The target is a putative ribosomal protein L14 from Parabasalia.

Target sequence: MPFKQFVEIGRVALINFGELVDKLAIIVDIVDDKRVLIDVLEFDAPRQTIPIQRLKLTDYVAKIQRNAAPEAAKAAAKDFIKQFYESAWGKQVIARKNKAQMNDFQRFKYAQLEAKRDALVAKELNNH

Starting minibinder sequence: SWREVAPGVLEGRYRRGDGELRLILRLRDGDPRYELRTIRYGDHVKLFQRPLDLGIRSLRDVERRIDELDEVAALIFDALQ

Structure prediction before any mutation:
């Protein structure tokens, strides 16, 4: 039983719960035995704490200082982001994101068509 | 070597070459058993995402089962080096 994936400074992880689910993050500090401080790598979000249990750890560990500047942390993680999305796990995440984008686009198109229909109906009822 | 460094906190110190590993066992809230969650490797703090329950209730338990703790430490060293 190898001990492969520690929670540690520089560890890249996928967020597995909450508003930022399926976003990659990098651990920049350990707050306590239950929470870490992260930077989100693919989304403009403030540096924030997160429960360790909301993370799925990757094998990738960037070499950064504790509380490294956001730019430095993101730069150090850049190649690992590429490697993650080339992996089987990362490809599954890409597929899930692409499907969600299409669903949102389809929903947007239907909402536009319904709004145009409703406006035409209301215009005929009210102008007369 | 293992010692109680604070109430409910046991620390084991291990060396391999120039590496130093400290295992931190903490007594779980509302449970008479310690868990291993925190290690220190040199100046670096690392956590198990899920703590290990080794069935340790006291420093005396550690001393009785020192070969098991030494094996755990060796496995952790292998993962870190």
């Amino acid at each position: 039983m190898p001990f492969k994936q520690f929670v540690e400074i520089g560890r890249v992880a996928l967020i597995n719960f909450g508003e930022l689910v399926d976003k990659l993050a990098i651990i920049v500090d350990i707050v306590d035995d239950k929470r870490v401080l992260i930077d989100v790598l693919e989304f403009d979000a403030p540096r924030q704490t997160i429960p360790i249990q909301r993370l799925k750890l990757t094998d990738y560990v960037a070499k950064i200082q504790r509380n490294a500047a956001p730019e430095a942390a993101k730069a150090a993680a850049k190649d690992f982001i590429k490697q993650f999305y080339e992996s089987a796990w990362g490809k599954q995440v890409i597929a899930r994101k692409n499907k969600a984008q299409m669903n949102d686009f389809q929903r947007f198109k239907y909402a536009q068509l319904e709004a145009k229909r409703d406006a035409l109906v209301a215009k005929e009822l009210n102008n007369h | 070597s293992w010692r109680e460094v604070a109430p409910g906190v046991l620390e084991g110190r291990y060396r391999r070459g120039d590496g130093e590993l400290r295992l931190i066992l903490r007594l779980r809230d509302g449970d008479p058993r310690y868990e291993l969650r925190t290690i220190r490797y040199g100046d670096h703090v690392k956590l198990f995402q899920r703590p290990l329950d080794l069935g340790i209730r006291s420093l005396r338990d550690v001393e009785r089962r020192i070969d098991e703790l030494d094996e755990v430490a060796a496995l952790i060293f292998d993962a870190l080096q």

All structures and binding outcomes here are computed predictions, and none comes from a laboratory assay.

What happens when the binder takes the substitutions Arg37→Leu and Gln49→Leu?

Result: Predicted affinity is far lower, and the model finds no reliable pose. In the starting design, strand residue Arg37 hydrogen-bonds to the backbone of target Asp33, and loop residue Gln49 to the backbones of target Ile52 and Leu55. Leucine side chains cannot form such bonds, which may explain the loss.

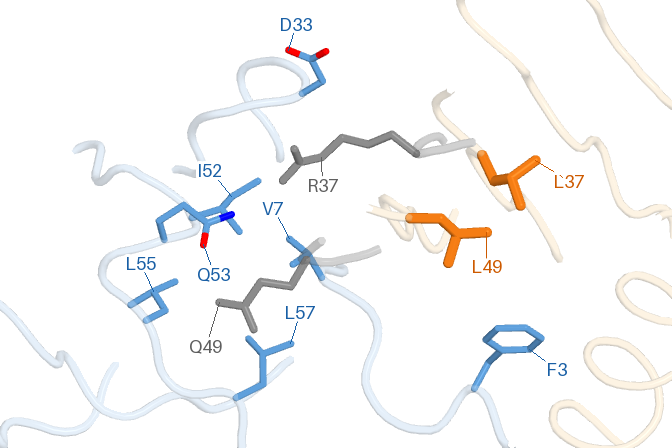
Arg37→Leu and Gln49→Leu overlaid on the earlier pose near target Asp33, Ile52 and Leu55, with old side chains gray, new ones orange and target residues blue. Only one of the repeated predictions is pictured each time, with dashes for its possible hydrogen bonds; the text goes by what most predictions agree on, which may be fewer bonds.

How does the binder fare with Leu47→Trp and Phe48→Tyr?

Result: This mutant is far inferior by the score. Binder Leu47 sits in a strand, forms a backbone-to-backbone hydrogen bond with target Val7, and packs against Val7, Ile30 and Asp33. Loop residue Phe48 meets target Phe3 and Phe6. No placement is dependable, perhaps because tryptophan is too bulky or tyrosine's hydroxyl suits the nonpolar rings poorly.

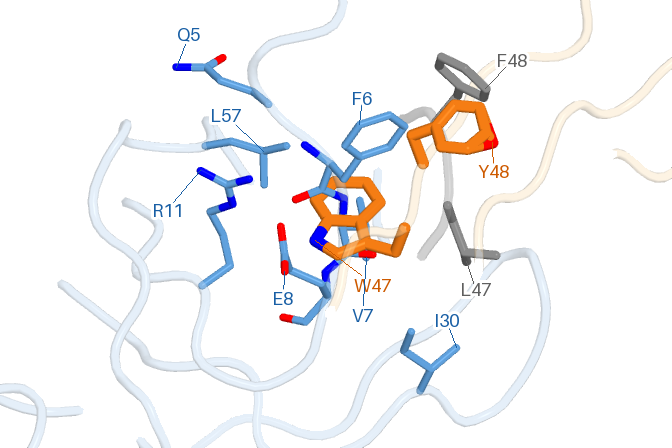
Leu47→Trp and Phe48→Tyr overlaid on the earlier pose near target Phe6, Val7 and Ile30.

What about smaller side chains, with Leu47→Val and Leu52→Ser?

Result: The pair is predicted to weaken binding greatly, leaving the pose uncertain. Valine has less reach toward target Val7 and Ile30, while serine removes the nonpolar surface that the binder's loop residue Leu52 lays against target Phe3. Either could be responsible.

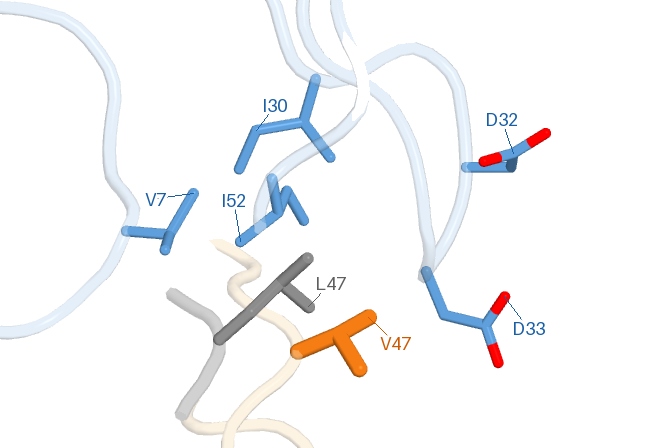
Leu47→Val overlaid on the earlier pose near target Val7 and Ile30.

What do Lys46→Arg and Gln49→Glu do?

Result: The mutant is much less likely to bind, by the model, and has no settled pose. The binder's strand residue Lys46 touches target Phe6 and forms a salt bridge with Glu8. Arginine keeps that charge in a different shape, while glutamate at 49 cannot donate hydrogen bonds as glutamine does.

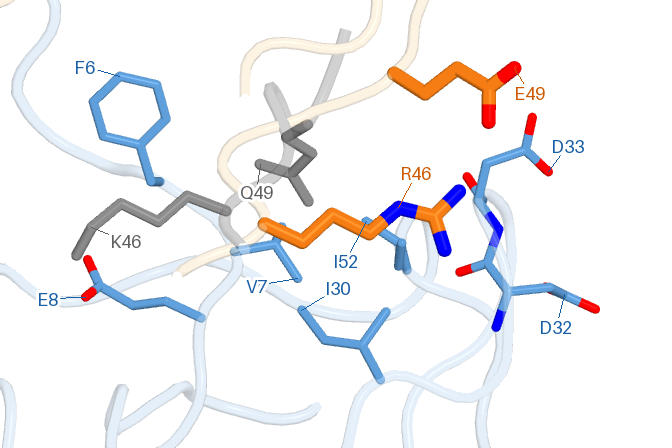
Lys46→Arg and Gln49→Glu overlaid on the earlier pose near target Phe6, Glu8 and Ile52.

How does Arg37→Leu behave alongside Ile76→Met?

Result: The combination is computed to be highly unfavorable, with no trustworthy pose. Leucine again gives up the side-chain hydrogen bond to target Asp33. In the binder's helix, flexible methionine may also fit target Phe3 less snugly than Ile76 does.

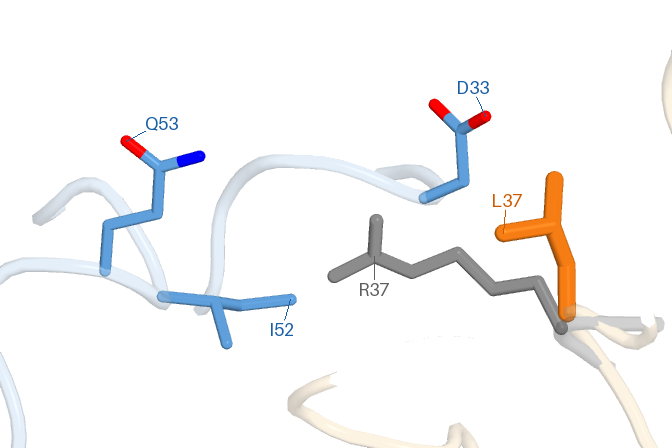
Arg37→Leu near target Asp33, Ile52 and Gln53.

What follows from Lys46→Tyr and Leu47→Arg?

Result: Predicted affinity is much lower, and the model cannot place the binder with confidence. Tyrosine cannot keep the salt bridge to target Glu8, and arginine brings a charge to nonpolar Val7 and Ile30. Both are plausible costs.

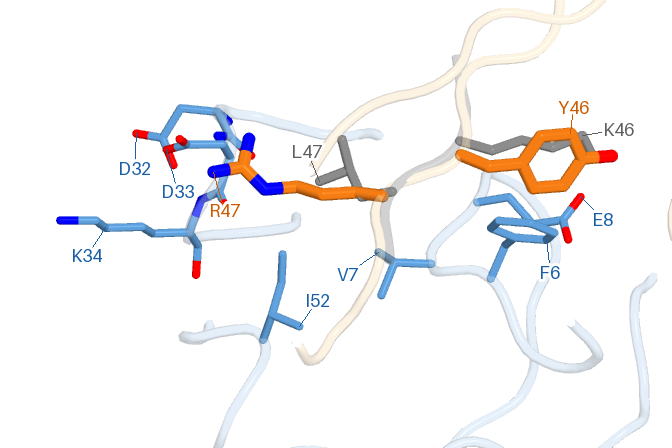
Lys46→Tyr and Leu47→Arg overlaid on the earlier pose near target Val7, Glu8 and Asp33.

Suppose Gln49→Glu is paired with Arg37→Ser?

Result: By the score, this is far inferior to the best design so far, and its pose is unresolved. Serine is probably too short to reach target Asp33. The pair also removes a positive charge and adds a negative one near that acidic residue.

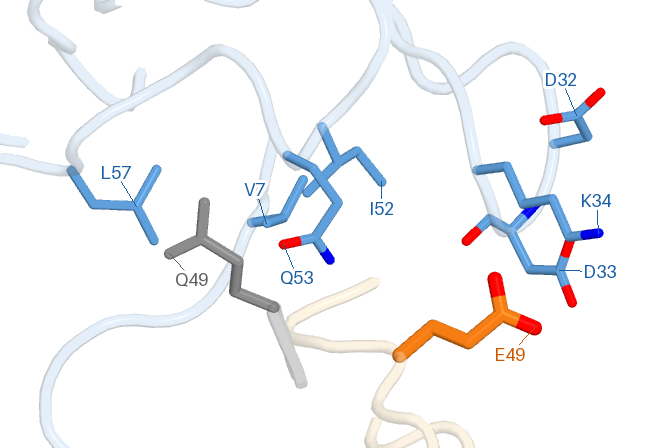
Gln49→Glu overlaid on the earlier pose near target Asp33, Ile52 and Leu57.

What is the effect of Leu47→Gln and Leu52→Glu?

Result: The substitutions are predicted to weaken binding sharply, and no clear pose emerges. Both leucines cover nonpolar target residues, Val7 and Ile30 for the first and Phe3 for the second. Polar replacements probably cost too much to bury there.

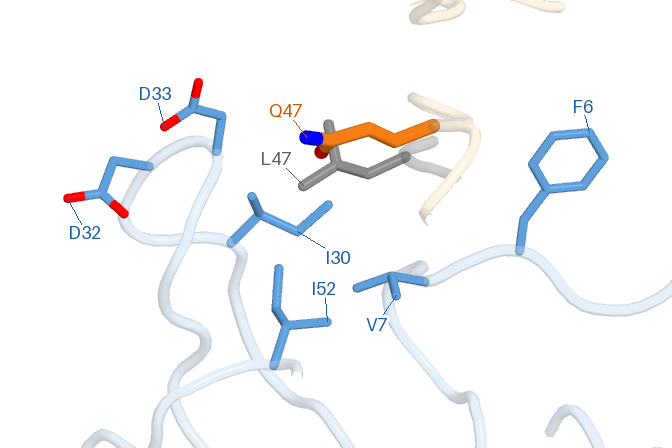
Leu47→Gln overlaid on the earlier pose near target Val7, Ile30 and Asp33.

How do two aromatic substitutions, Val45→Tyr and Gln49→Phe, perform?

Result: By the model, binding is far less likely, with no credible pose. The binder's strand residue Val45 rests on target Ile30, where a ring may be too large. Phenylalanine at 49 adds bulk beside target Ile52 and Leu57 and lacks glutamine's hydrogen bonds.

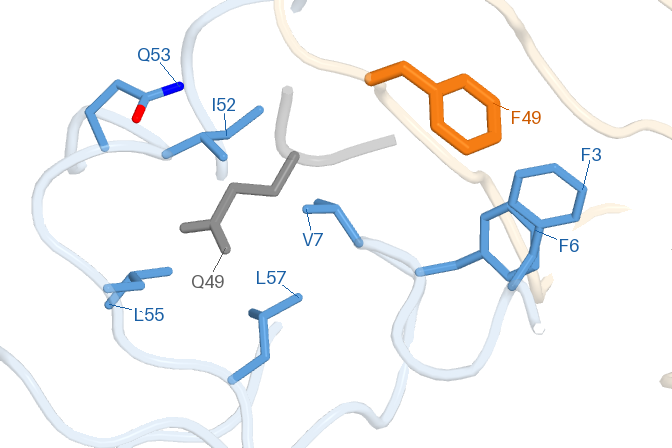
Gln49→Phe overlaid on the earlier pose near target Ile52, Leu55 and Leu57.

What comes of Gln49→His with Leu75→Met?

Result: The mutant is computed to be very unfavorable, and its placement is uncertain. Histidine may not reproduce glutamine's geometry against the target backbone, and methionine reshapes the contact between the binder's helix residue Leu75 and target Phe3.

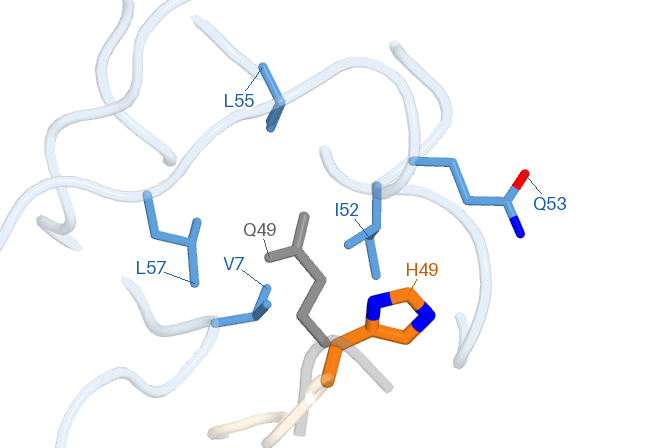
Gln49→His near target Ile52, Leu55 and Leu57.

How does Leu47→Val do in company with Ala79→Ile?

Result: Predicted affinity is again far lower, without a reliable pose. Binder Ala79 lies in the helix against target Phe3, where isoleucine could crowd the ring. Shortening Leu47 is equally suspect, since every mutant replacing it has fared badly, though always with a second change.

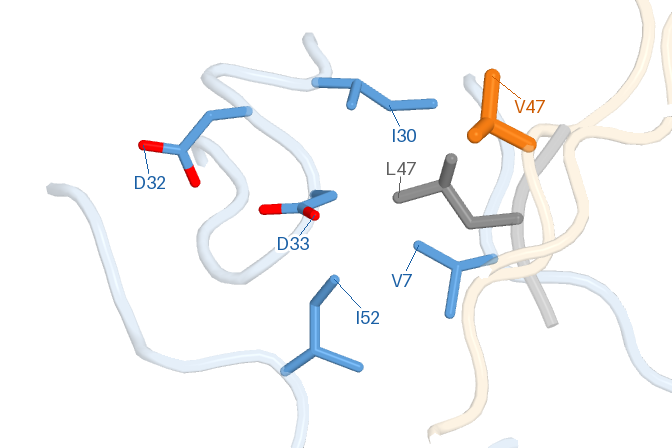
Leu47→Val overlaid on the earlier pose near target Val7, Ile30 and Ile52.

What if the substitutions are Gln49→Val and Leu75→Ala?

Result: The score marks this mutant as greatly inferior, and it has no dependable pose. Valine offers no side-chain hydrogen bonds to the target backbone, and alanine probably leaves part of target Phe3 uncovered.

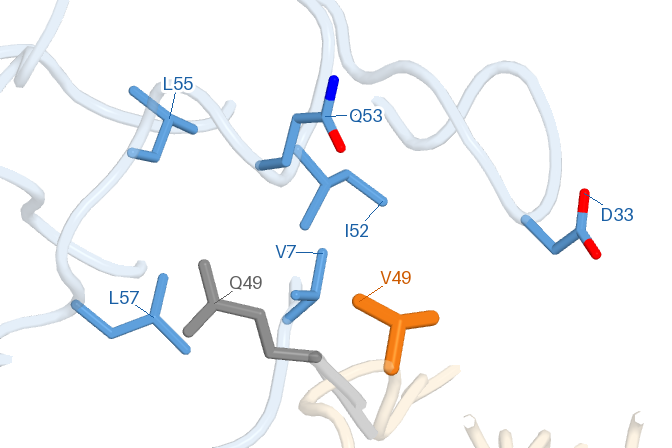
Gln49→Val near target Ile52, Leu55 and Leu57.

What happens with Val45→Leu and Phe48→Leu?

Result: The pair is predicted to strengthen binding, and both substitutions carry forward in the best design so far. Binder Leu45 still meets target Ile30, Leu48 still meets Phe3 and Phe6, and Ala79 now reaches Phe6 too. The nonpolar surfaces may fit more closely, though neither leucine can be credited alone.

The gain comes even though binder Gln49 loses its hydrogen bonds and its packing against target Ile52, and binder Glu35 ends up near the like charge of target Asp33.

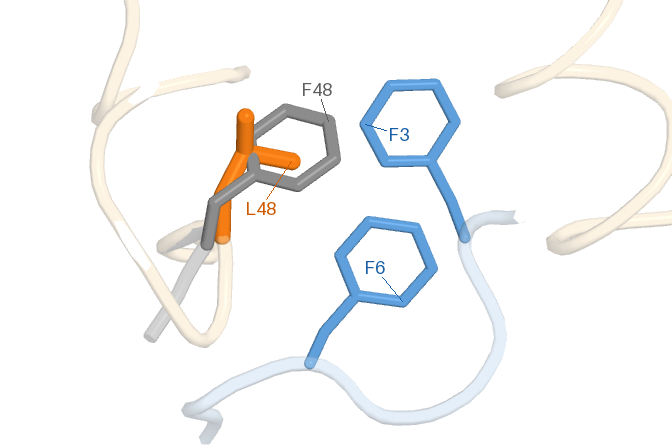
Phe48→Leu beside target Phe3 and Phe6.

On this new background, what do Arg37→Lys and Leu75→Ile do?

Result: The mutant is inferior by the score. Lysine keeps the hydrogen bond to target Asp33 and packs there, whereas Arg37 in this background packs against target Ile52. Ile75 still touches target Phe3. Binder Gln49 recovers its hydrogen bonds, but Ala79 loses target Phe6, suggesting that the packing matters more.

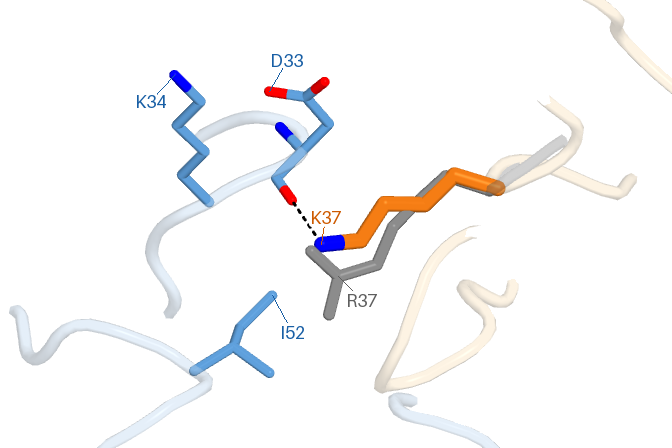
Arg37→Lys near target Asp33, Lys34 and Ile52.

What about Leu48→Phe together with Leu75→Val?

Result: Predicted affinity is lower than for the best design so far. Both positions keep their partners, target Phe3 and Phe6 for 48 and Phe3 for 75. Again binder Gln49 regains its bonds while Ala79 leaves Phe6. The restored ring or the shorter valine may shift how the helix sits.

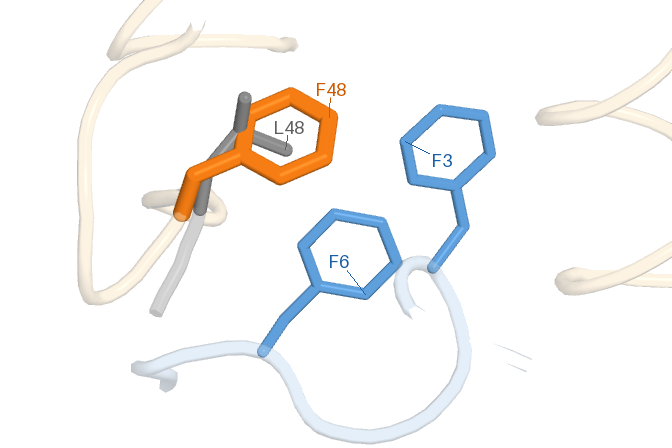
Leu48→Phe beside target Phe3 and Phe6.

How does Arg37→Lys fare with Ile76→Phe?

Result: This combination is computed to be unfavorable. Lys37 holds the bond to target Asp33, and Phe76, like Ile76 in this background, touches target Phe3 and Phe6. However, binder Leu48 loses Phe3 and Ala79 loses Phe6, possibly because the larger ring displaces them. Gln49's hydrogen bonds return without making up the difference.

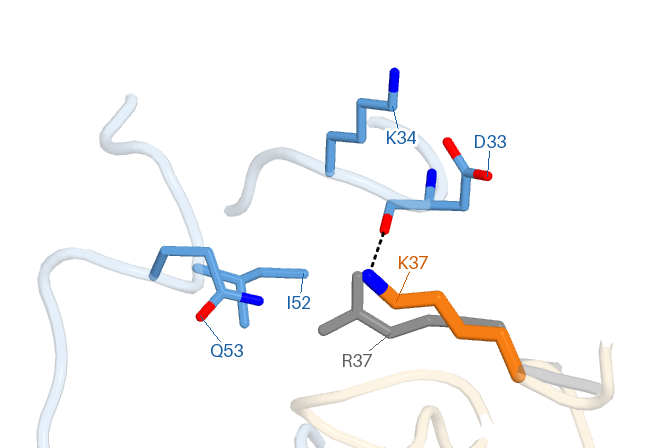
Arg37→Lys near target Asp33, Ile52 and Gln53.

What do Glu35→Arg and Gln49→Glu bring?

Result: The mutant is more likely to bind, by the model, and becomes the best design so far, keeping both substitutions. Arg35, in a binder strand, makes no lasting target contact, but it removes the like charge near target Asp33, a plausible source of the gain. Glu49 packs against target Leu57 as glutamine did, while binder Leu52 loses target Phe3.

Gln49→Glu also appeared in two poorly scoring mutants. Its partners differ here, and Gln49's hydrogen bonds were already gone, so its effect may depend on context.

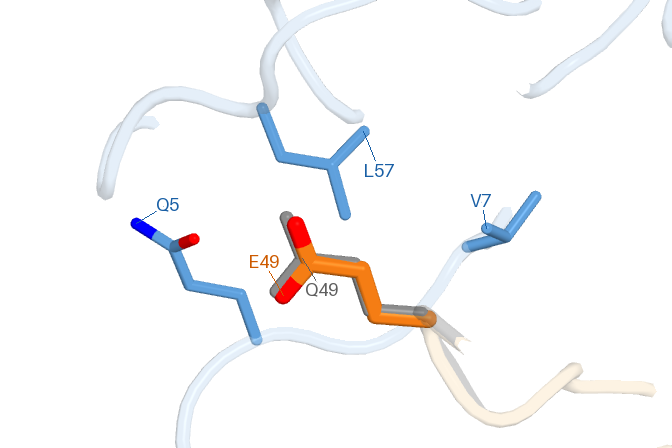
Gln49→Glu near target Gln5, Val7 and Leu57.

What is the effect of Leu54→Gly and Ile76→Ala?

Result: They are predicted to weaken binding greatly, and no convincing pose remains. Alanine removes much of the side chain covering target Phe3 and Phe6. Binder Leu54 has no persistent target contact, though glycine could loosen its loop.

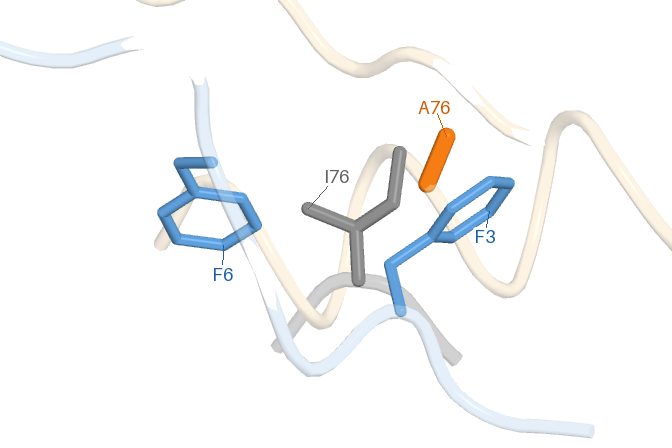
Ile76→Ala beside target Phe3 and Phe6.

How does the binder respond to Leu48→Tyr and Ile76→Thr?

Result: Predicted affinity is far lower, and the pose is uncertain. Both substitutions bring hydroxyl groups to target Phe3 and Phe6, probably disrupting a cluster of nonpolar side chains.

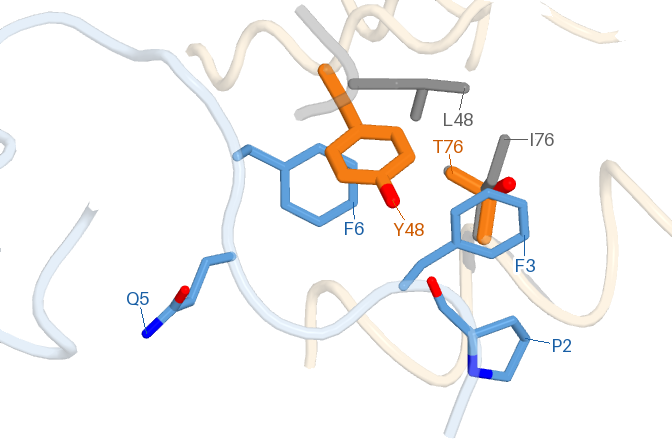
Leu48→Tyr and Ile76→Thr overlaid on the earlier pose near target Phe3 and Phe6.

The best design overall carries Glu35→Arg, Val45→Leu, Phe48→Leu and Gln49→Glu. It is far superior to the starting design by the score, and its interface is predicted with confidence.

Final sequence: SWREVAPGVLEGRYRRGDGELRLILRLRDGDPRYRLRTIRYGDHLKLLERPLDLGIRSLRDVERRIDELDEVAALIFDALQ

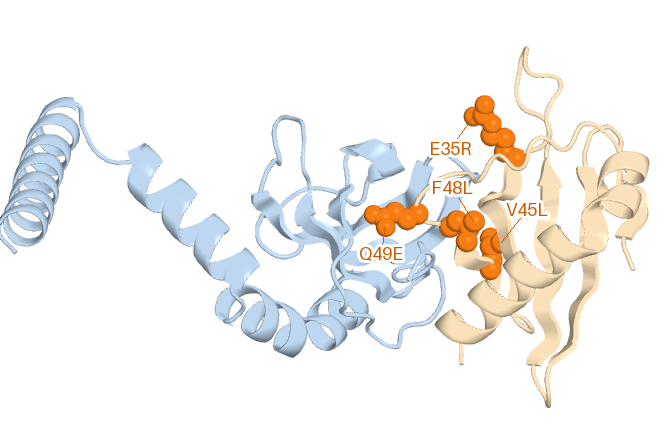
The final complex, with the target pale blue, the binder pale orange and side chains that differ from the start as orange spheres.

Since substitutions came in pairs, preferences at single positions are inferences. The predictions favor close nonpolar packing around target Phe3 and Phe6, supplied by binder Ile39, Leu48, Val72, Leu75, Ile76, Ala79 and Leu80. They also favor leucines at 45 and 47 against target Ile30, with the backbone of 47 bonded to target Val7.

Around this core, the favored design uses Lys46 for a salt bridge to target Glu8, Arg37 for a hydrogen bond to the Asp33 backbone, and Glu49 against target Leu57. Hydrogen bonds from position 49 appear dispensable in the improved designs. The predictions argue against an acidic residue at 35, replacing Leu47 or Arg37, and polar, much smaller or bulkier side chains against the target's two phenylalanines.